Design review of a minibinder against Brevundimonas exodeoxyribonuclease 10

The starting design was an 84-residue minibinder that laid the face of its β-sheet against helices and loops of exodeoxyribonuclease 10 from Brevundimonas. All structures were computed, and the effect of each mutation was inferred from those models rather than measured.

Target sequence: MAIHHILDEWVQDAGYWKAVAPLILRPEAGVIALAAHRASFEQRYCTPALSSGAKWICTWKCALRLWPDLPRFSNQMLRYLRRPEGLVHELGLPAHRALPDAYVTAHHLRDMLNQTTVEQLLAWSREPGLLPRVPAGPERGKAWSAVDADRLHILASGRDIDIAFTAATELRRRGLMTETTVRTSDQVRLL

Starting binder: MEKKEPKIFRIEKTDNYIDIVYIVTVTDDDGDVIDRKVVVVHLNKKGTIILMDSDDEDKPDSTYNAFDEKDRKEFEKKLKELLN

The two are predicted to dock like this:
Amino acid sequence: MAIHHILDEWVQDAGYWKAVAPLILRPEAGVIALAAHRASFEQRYCTPALSSGAKWICTWKCALRLWPDLPRFSNQMLRYLRRPEGLVHELGLPAHRALPDAYVTAHHLRDMLNQTTVEQLLAWSREPGLLPRVPAGPERGKAWSAVDADRLHILASGRDIDIAFTAATELRRRGLMTETTVRTSDQVRLL
Amino acid sequence: MEKKEPKIFRIEKTDNYIDIVYIVTVTDDDGDVIDRKVVVVHLNKKGTIILMDSDDEDKPDSTYNAFDEKDRKEFEKKLKELLN
């Protein structure tokens, strides 16, 4: 697969757009997905015409699932931790500029495609982040399997979508939370 | 009190600069690991710190990658804290 970036000139000097560039998956098969590190931000600024209805891969969410033992998951920290083969160090710098960041993200995506499918990456991108360790609070740094169930219930009801999703996932793994069919007031109304 | 123990994970050299990648293990008073931070120190070929980058990159356009003098001094100060 070619990992050459095609940078659409989205907006010169636009704030967050400097950290974002779409990637073309499988140029020979046409564009089937776009990828970014933390893709939900890019979707807010991308019109349907620009996306052409393409599906988004969030490489941050995918890295959390594929490489959970790493200490950090930001775009540039991943490349320092993993050293993707063929990444030219200088082309990934400076960080927080659209072209260098997109270059680094493309290497992550290539490594991910060597481990799994586009369909799996898309599926993970539709869920919240699955955090490998508790990120804050009294349980900071612990594996989720080491957190008391009463604390997991509190965290699963919290405001942070990634923390809530991860706590709920652990509760379901333990058999202490059923699928959402029991937990919503609309469960009996769902088709 | 949290204890911070930096350890060099990797040194990368190019023709123009040197990157030192540190992993900083943070332990609590009970000796349990509560975090592992990643700090990258970007040096020019003379060994002067140009830039320090860290896992605070949640913030878009983080000043850690800016080259102005204020950001560089902040990186140098943070590096000293993390290494002590």

The binder's Phe9, Val21, Val38 and Val40 covered a hydrophobic patch formed by the target's Pro71, Met77, Tyr80 and Leu81. On one side, acidic binder residues paired with the target's Arg72 and Arg140. On the other, the binder's first two strands reached the target's Arg83, His89, Glu90 and Leu93. Each variant was made from the parent, the best design so far, and its mutations were kept only if it improved on that parent.

1. The variant changed aspartate 35 to threonine and arginine 36 to methionine. Asp35 had formed salt bridges with the target's Arg72 and Arg140, while Arg36 lay against Pro71 and hydrogen-bonded to the backbone of Asp69. Together, the mutations were a large setback for predicted binding. The model could not place the binder reliably, perhaps because neighbouring polar anchors had gone at once.

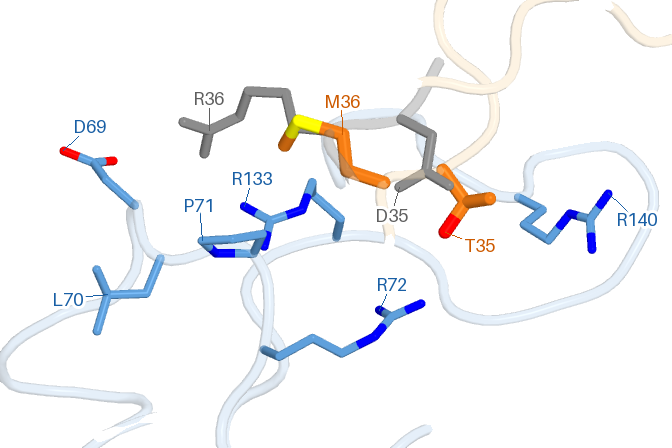
Aspartate 35 to threonine and arginine 36 to methionine near Asp69, Pro71, Arg72 and Arg140, with old side chains gray, new ones orange and target residues blue. Only one of the repeated predictions is pictured each time, with dashes for its possible hydrogen bonds; the discussion ignores those that don't recur across predictions.

2. Aspartate 55, a loop residue salt-bridged to the target's Arg72, was changed to methionine. Predicted binding held about steady. Met55 found no lasting partner and the binder shifted, which suggested that this salt bridge was dispensable in the starting design.

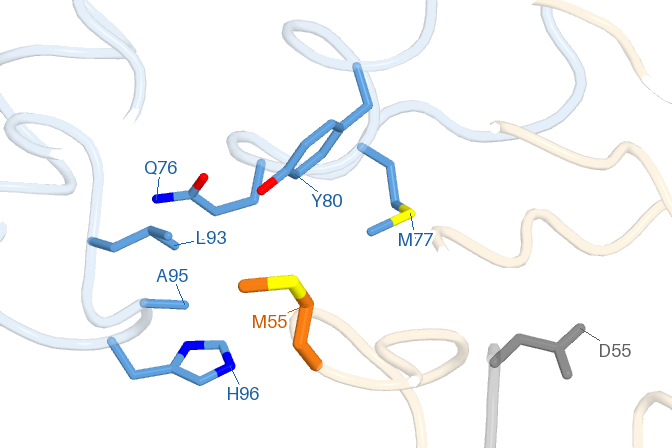
Aspartate 55 to methionine, with the old binder laid onto the new pose and the target's Gln76, Met77, Tyr80 and His96 shown.

3. Tyrosine 17 to alanine was paired with asparagine 65 to lysine. Tyr17 had rested on the target's His89, Glu90 and Leu93, whereas Asn65 had no stable contact. With both introduced, the design became a much weaker binder in the model. Neither new residue engaged the target, and the binder moved, taking its Val21 off Tyr80. Loss of the broad aromatic ring was the likelier cause.

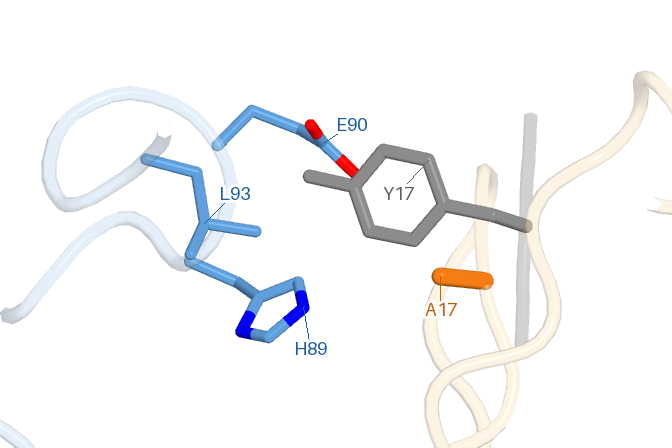
Tyrosine 17 to alanine beside the target's His89, Glu90 and Leu93.

4. This variant combined aspartate 19 to glutamate with aspartate 55 to tyrosine. Asp19 had hydrogen-bonded to the target's Tyr80 and His89, and Asp55 had paired with Arg72. The variant was predicted to be by far the weaker binder, and no dependable pose emerged. The longer acid may have misplaced its hydrogen bonds, or the tyrosine may have crowded the loop.

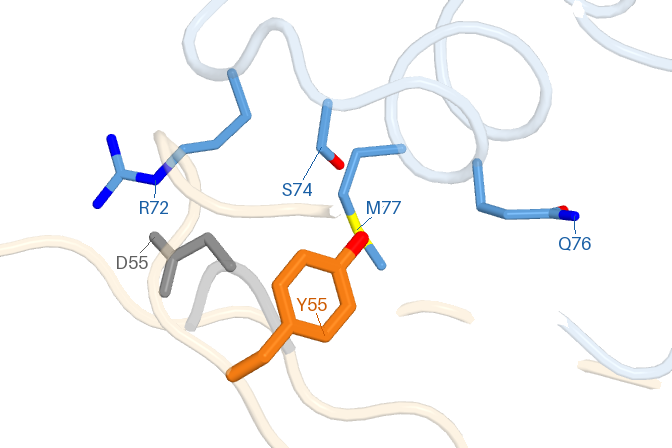
Aspartate 55 to tyrosine, with the variant laid onto the earlier design's pose near the target's Arg72, Ser74 and Met77.

5. Arginine 10 to asparagine came with lysine 37 to glutamate. Arg10 had hydrogen-bonded to the backbone of the target's Tyr80 while lying against the like-charged Arg83, and Lys37 had grazed Arg72 and Arg140. The pair improved predicted binding, and the variant became the parent. Asn10 hydrogen-bonded to Arg83, while Glu37 only brushed Arg72. Both mutations removed positive charge near target arginines, so either could have eased repulsion.

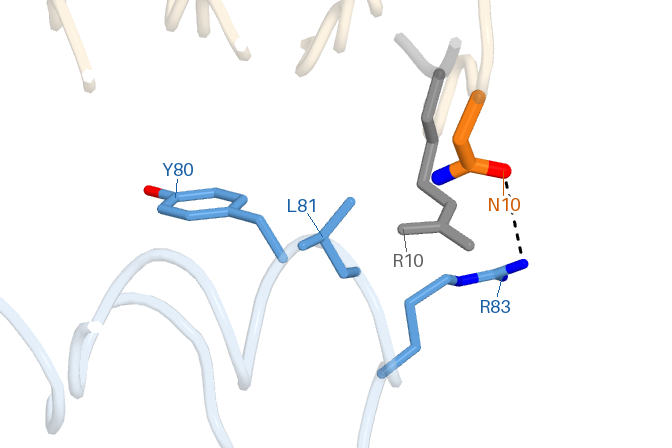
Arginine 10 to asparagine beside the target's Tyr80, Leu81 and Arg83.

6. Valine 21, which sat against the target's Tyr80, was changed to leucine. The model indicated looser binding. Leu21 reached Leu81 as well as Tyr80, but the binder's Phe9 lost its hold on Leu81. The larger side chain seemed to compete with a neighbour for the same surface.

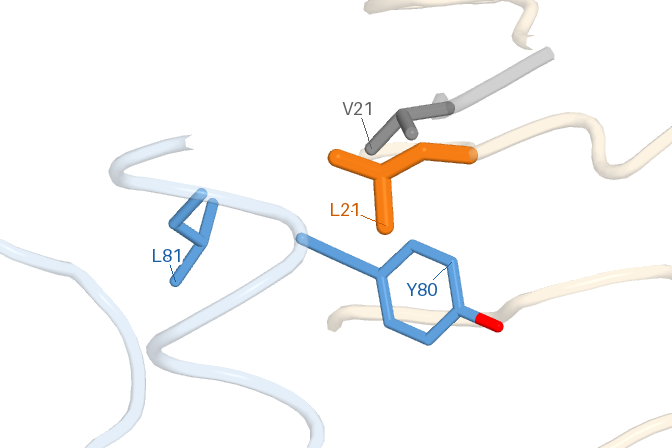
Valine 21 to leucine beside the target's Tyr80 and Leu81.

7. The variant changed phenylalanine 9, which covered the target's Leu81, to threonine. The design became a weaker binder in the prediction. Thr9 made no lasting contact, and as the binder shifted, its His42 left the target's His89 and its Met52 left Tyr80. A small polar residue probably could not replace the ring's hydrophobic cover.

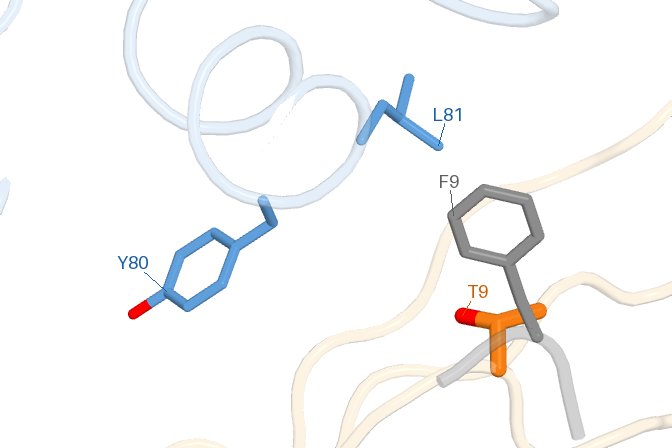
Phenylalanine 9 to threonine near the target's Tyr80 and Leu81.

8. Asparagine 10 to glutamate was combined with arginine 36 to tyrosine. Asn10 had hydrogen-bonded to the target's Arg83, and Arg36 had engaged Asp69, Pro71 and Arg72. This variant was computed to be much weaker than its parent. Glu10 touched Arg83 without forming a salt bridge, and Tyr36 kept only the main-chain bond to Arg72. Both positions gave up a hydrogen bond, so either could have been responsible.

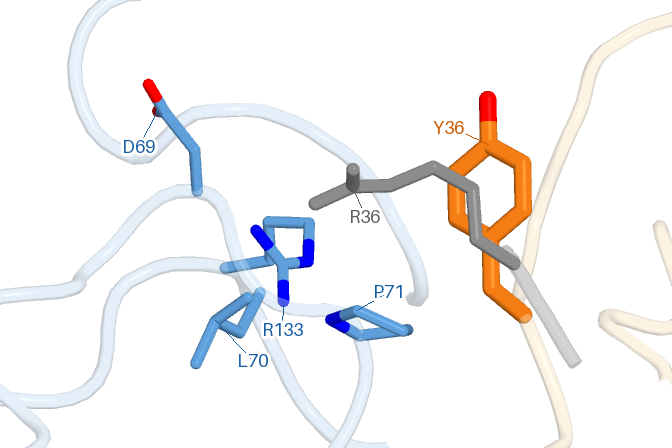
Arginine 36 to tyrosine near the target's Asp69, Pro71 and Arg133.

9. Arginine 36 to leucine came with aspartate 58 to phenylalanine. Arg36 had the same partners as before, and Asp58 had hydrogen-bonded to the target's Ser74 and the backbone of Asn75. The pair was a setback for predicted binding. Leu36 kept Pro71 and Arg72 but lost Asp69. In a shifted pose, Phe58 settled among Phe73, Pro132, Arg133 and Pro135. The new packing apparently did not repay the lost polar bonds.

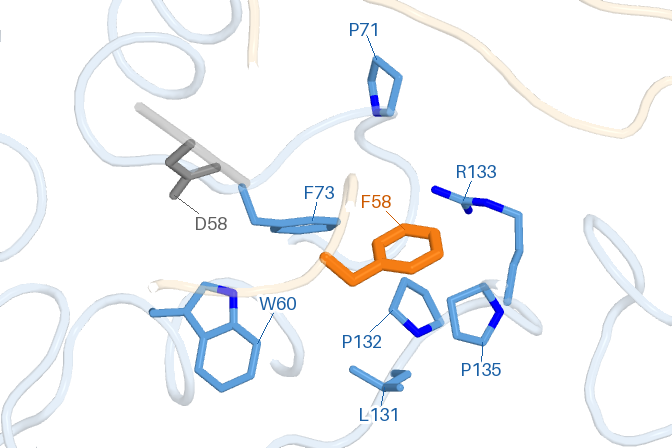
Aspartate 58 to phenylalanine, with the old binder laid onto the new pose near the target's Trp60, Phe73, Pro132, Arg133 and Pro135.

10. Glutamate 57, a loop residue that only skimmed the target's His96, was changed to aspartate. The model indicated tighter binding, and this variant became the parent. Asp57 rested against Ser74 and made a main-chain hydrogen bond to His96, while the binder's His42 gained contact with Leu93. With the charge unchanged, the shorter side chain probably let the loop sit closer.

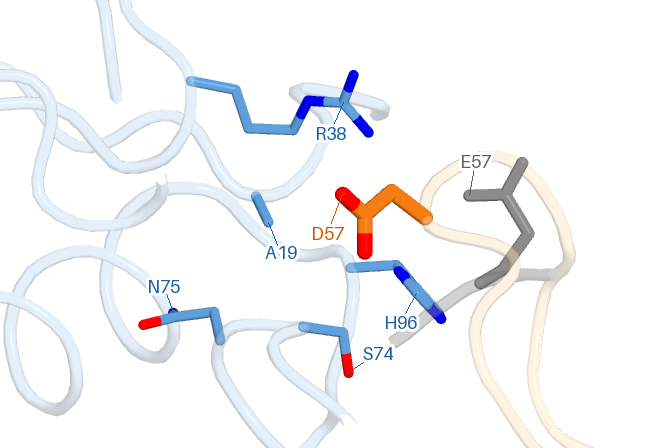
Glutamate 57 to aspartate, with the old binder laid onto the new pose near the target's Ser74, Asn75 and His96.

11. The variant changed glutamate 2 to aspartate and tyrosine 17 to methionine. Glu2 had formed a salt bridge with the target's Arg140, and Tyr17 had leaned on His89. With both in place, the binder was predicted to be weaker. Asp2, perhaps too short, lost Arg140, and Met17 lay on Leu93 instead of His89. The binder's His42 also left His89, a loss that new contacts from its Glu12 and Thr14 apparently did not offset.

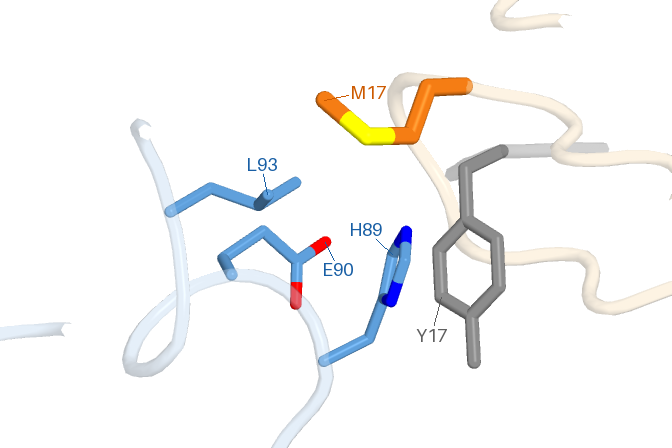
Tyrosine 17 to methionine beside the target's His89, Glu90 and Leu93.

12. Histidine 42 to arginine was paired with methionine 52 to valine. His42 had hydrogen-bonded to the target's His89 and touched Leu93, while Met52 lay on Tyr80. The variant was the weaker binder in the model. Arg42 kept only Leu93, Val52 was likely too short to reach Tyr80, and the shifted binder lost its main-chain bonds to His96. Either mutation could have unseated it.

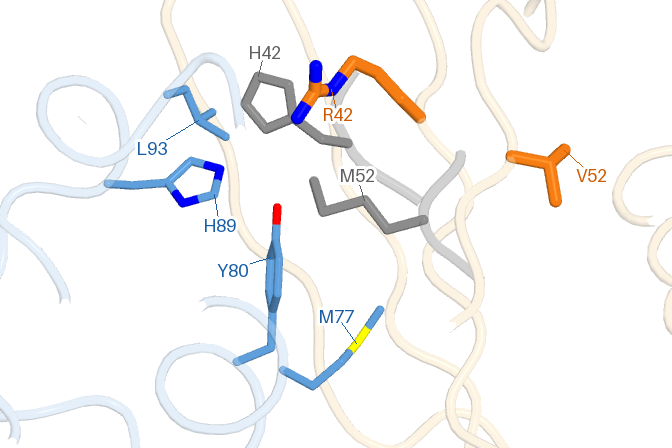
Histidine 42 to arginine and methionine 52 to valine near the target's Tyr80, His89 and Leu93.

13. Tyrosine 17 to methionine was combined with aspartate 35 to asparagine. Tyr17 had touched the target's His89, and Asp35 had bridged Arg72 and Arg140. The pair was a large setback for predicted binding. The pose moved, with Met17 still on His89 and Asn35 trading both salt bridges for a hydrogen bond to Arg72 and contact with Arg140. Variant 11 shared Met17 and suffered less, which pointed to the lost charge at position 35.

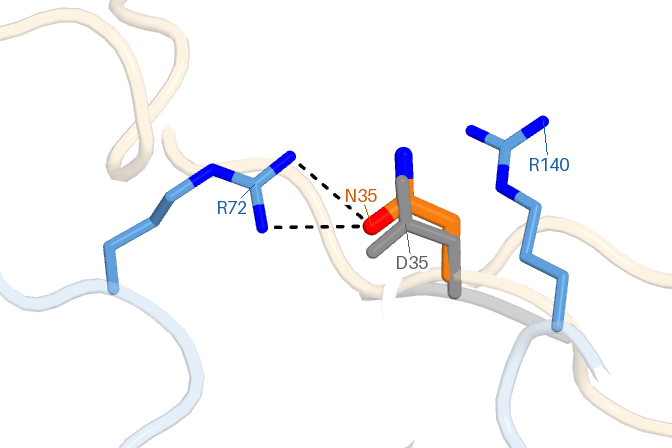
Aspartate 35 to asparagine beside the target's Arg72 and Arg140.

14. Aspartate 53, in only light contact with the target's Met77, was changed to leucine. Predicted binding was much looser. Leu53 moved onto Tyr80 and the binder shifted, parting its Met52 from Tyr80, His42 from Leu93 and Asp57 from His96. The aspartate may have shaped the loop, since its own contact hardly explained so large an effect.

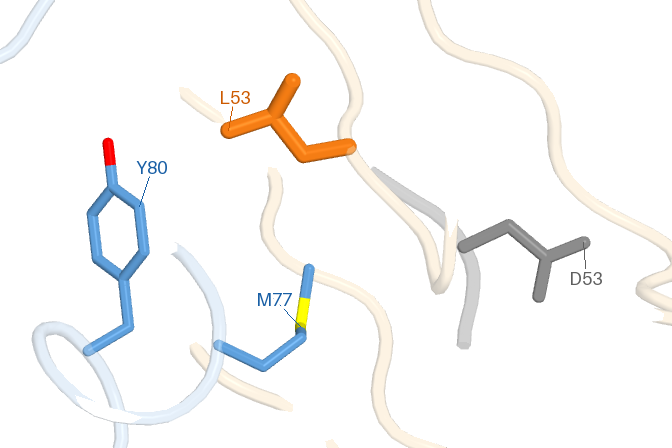
Aspartate 53 to leucine, with the old binder laid onto the new pose near the target's Met77 and Tyr80.

15. Glutamate 12 to arginine came with aspartate 19 to glutamate. Glu12 had grazed the target's Arg83, while Asp19 touched Tyr80 and hydrogen-bonded to His89. The design became a weaker binder in the prediction. Glu19 stayed on Tyr80 but swapped His89 for a salt bridge to Arg83, and Arg12 brought a like charge against that same arginine. Repulsion and the lost hydrogen bond were both plausible causes.

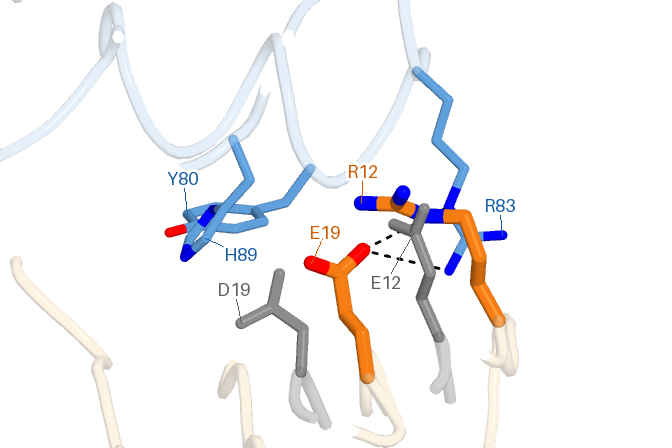
Glutamate 12 to arginine and aspartate 19 to glutamate near the target's Tyr80, Arg83 and His89.

16. The variant changed aspartate 19 to asparagine and valine 40 to phenylalanine. Asp19 had engaged the target's Tyr80 and His89, and Val40 had sat on Met77 and Tyr80. It was computed to bind more weakly than the parent. Asn19 only skimmed His89, while Phe40 left Met77 to lie on Tyr80 and His89. The ring may have crowded its neighbours, as the binder's Tyr17, His42 and Met52 all lost contacts, though the missing acid could also have mattered.

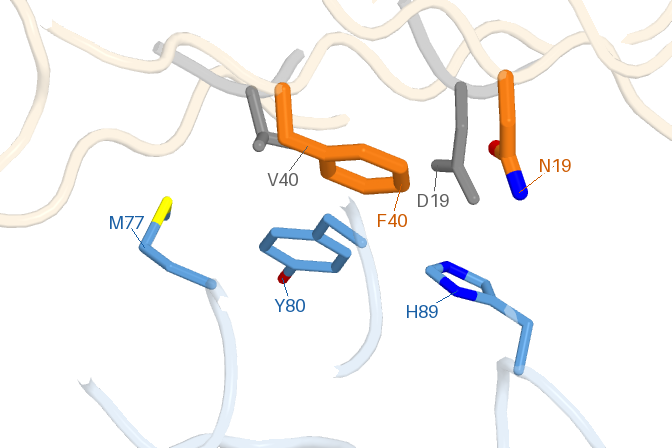
Aspartate 19 to asparagine and valine 40 to phenylalanine near the target's Met77, Tyr80 and His89.

17. Aspartate 55, which in this parent rested on the target's Arg72 and hydrogen-bonded to the backbone of Ser74, was changed to arginine. This was a large setback for predicted binding. Arg55 merely brushed Met77, and the binder's His42, Met52 and Lys59 lost contacts. Since neutral methionine had been tolerated in the starting design, a positive charge beside Arg72 was the likely problem.

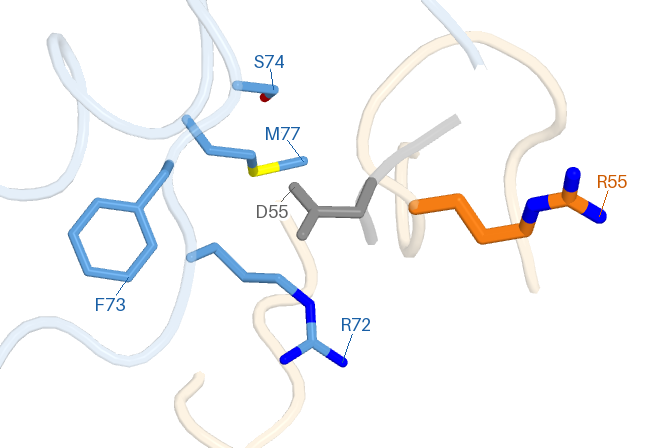
Aspartate 55 to arginine near the target's Arg72, Ser74 and Met77.

The best design was variant 10, carrying arginine 10 to asparagine, lysine 37 to glutamate and glutamate 57 to aspartate. It had a confidently modelled interface and was predicted to bind far better than the start.

Final binder: MEKKEPKIFNIEKTDNYIDIVYIVTVTDDDGDVIDREVVVVHLNKKGTIILMDSDDDDKPDSTYNAFDEKDRKEFEKKLKELLN

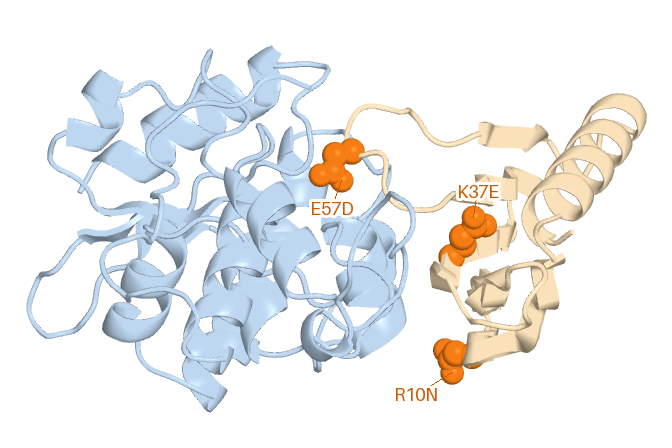
The final complex, with the target pale blue, the binder pale orange and the side chains that differ from the start as orange spheres.

The predictions favored closely fitted hydrophobic cover over the target's Pro71, Met77, Tyr80 and Leu81: a large ring at binder position 9, compact valines at 21, 38 and 40, and methionine at 52. Around this patch they favored an acid at 35 between the target's Arg72 and Arg140, Arg36 reaching the backbone of Asp69, and neutral, polar Asn10 beside Arg83. The binder's Tyr17, Asp19 and His42 held the target's His89, and short acids suited loop positions 53 and 57. Much of this rested on paired mutations, and Val38 was never varied. The models argued against adding positive charge near Arg72 or Arg83, enlarging the central valines, and trading the loop's Asp53 or Asp58 for hydrophobic bulk, since new packing repeatedly came at the expense of existing contacts.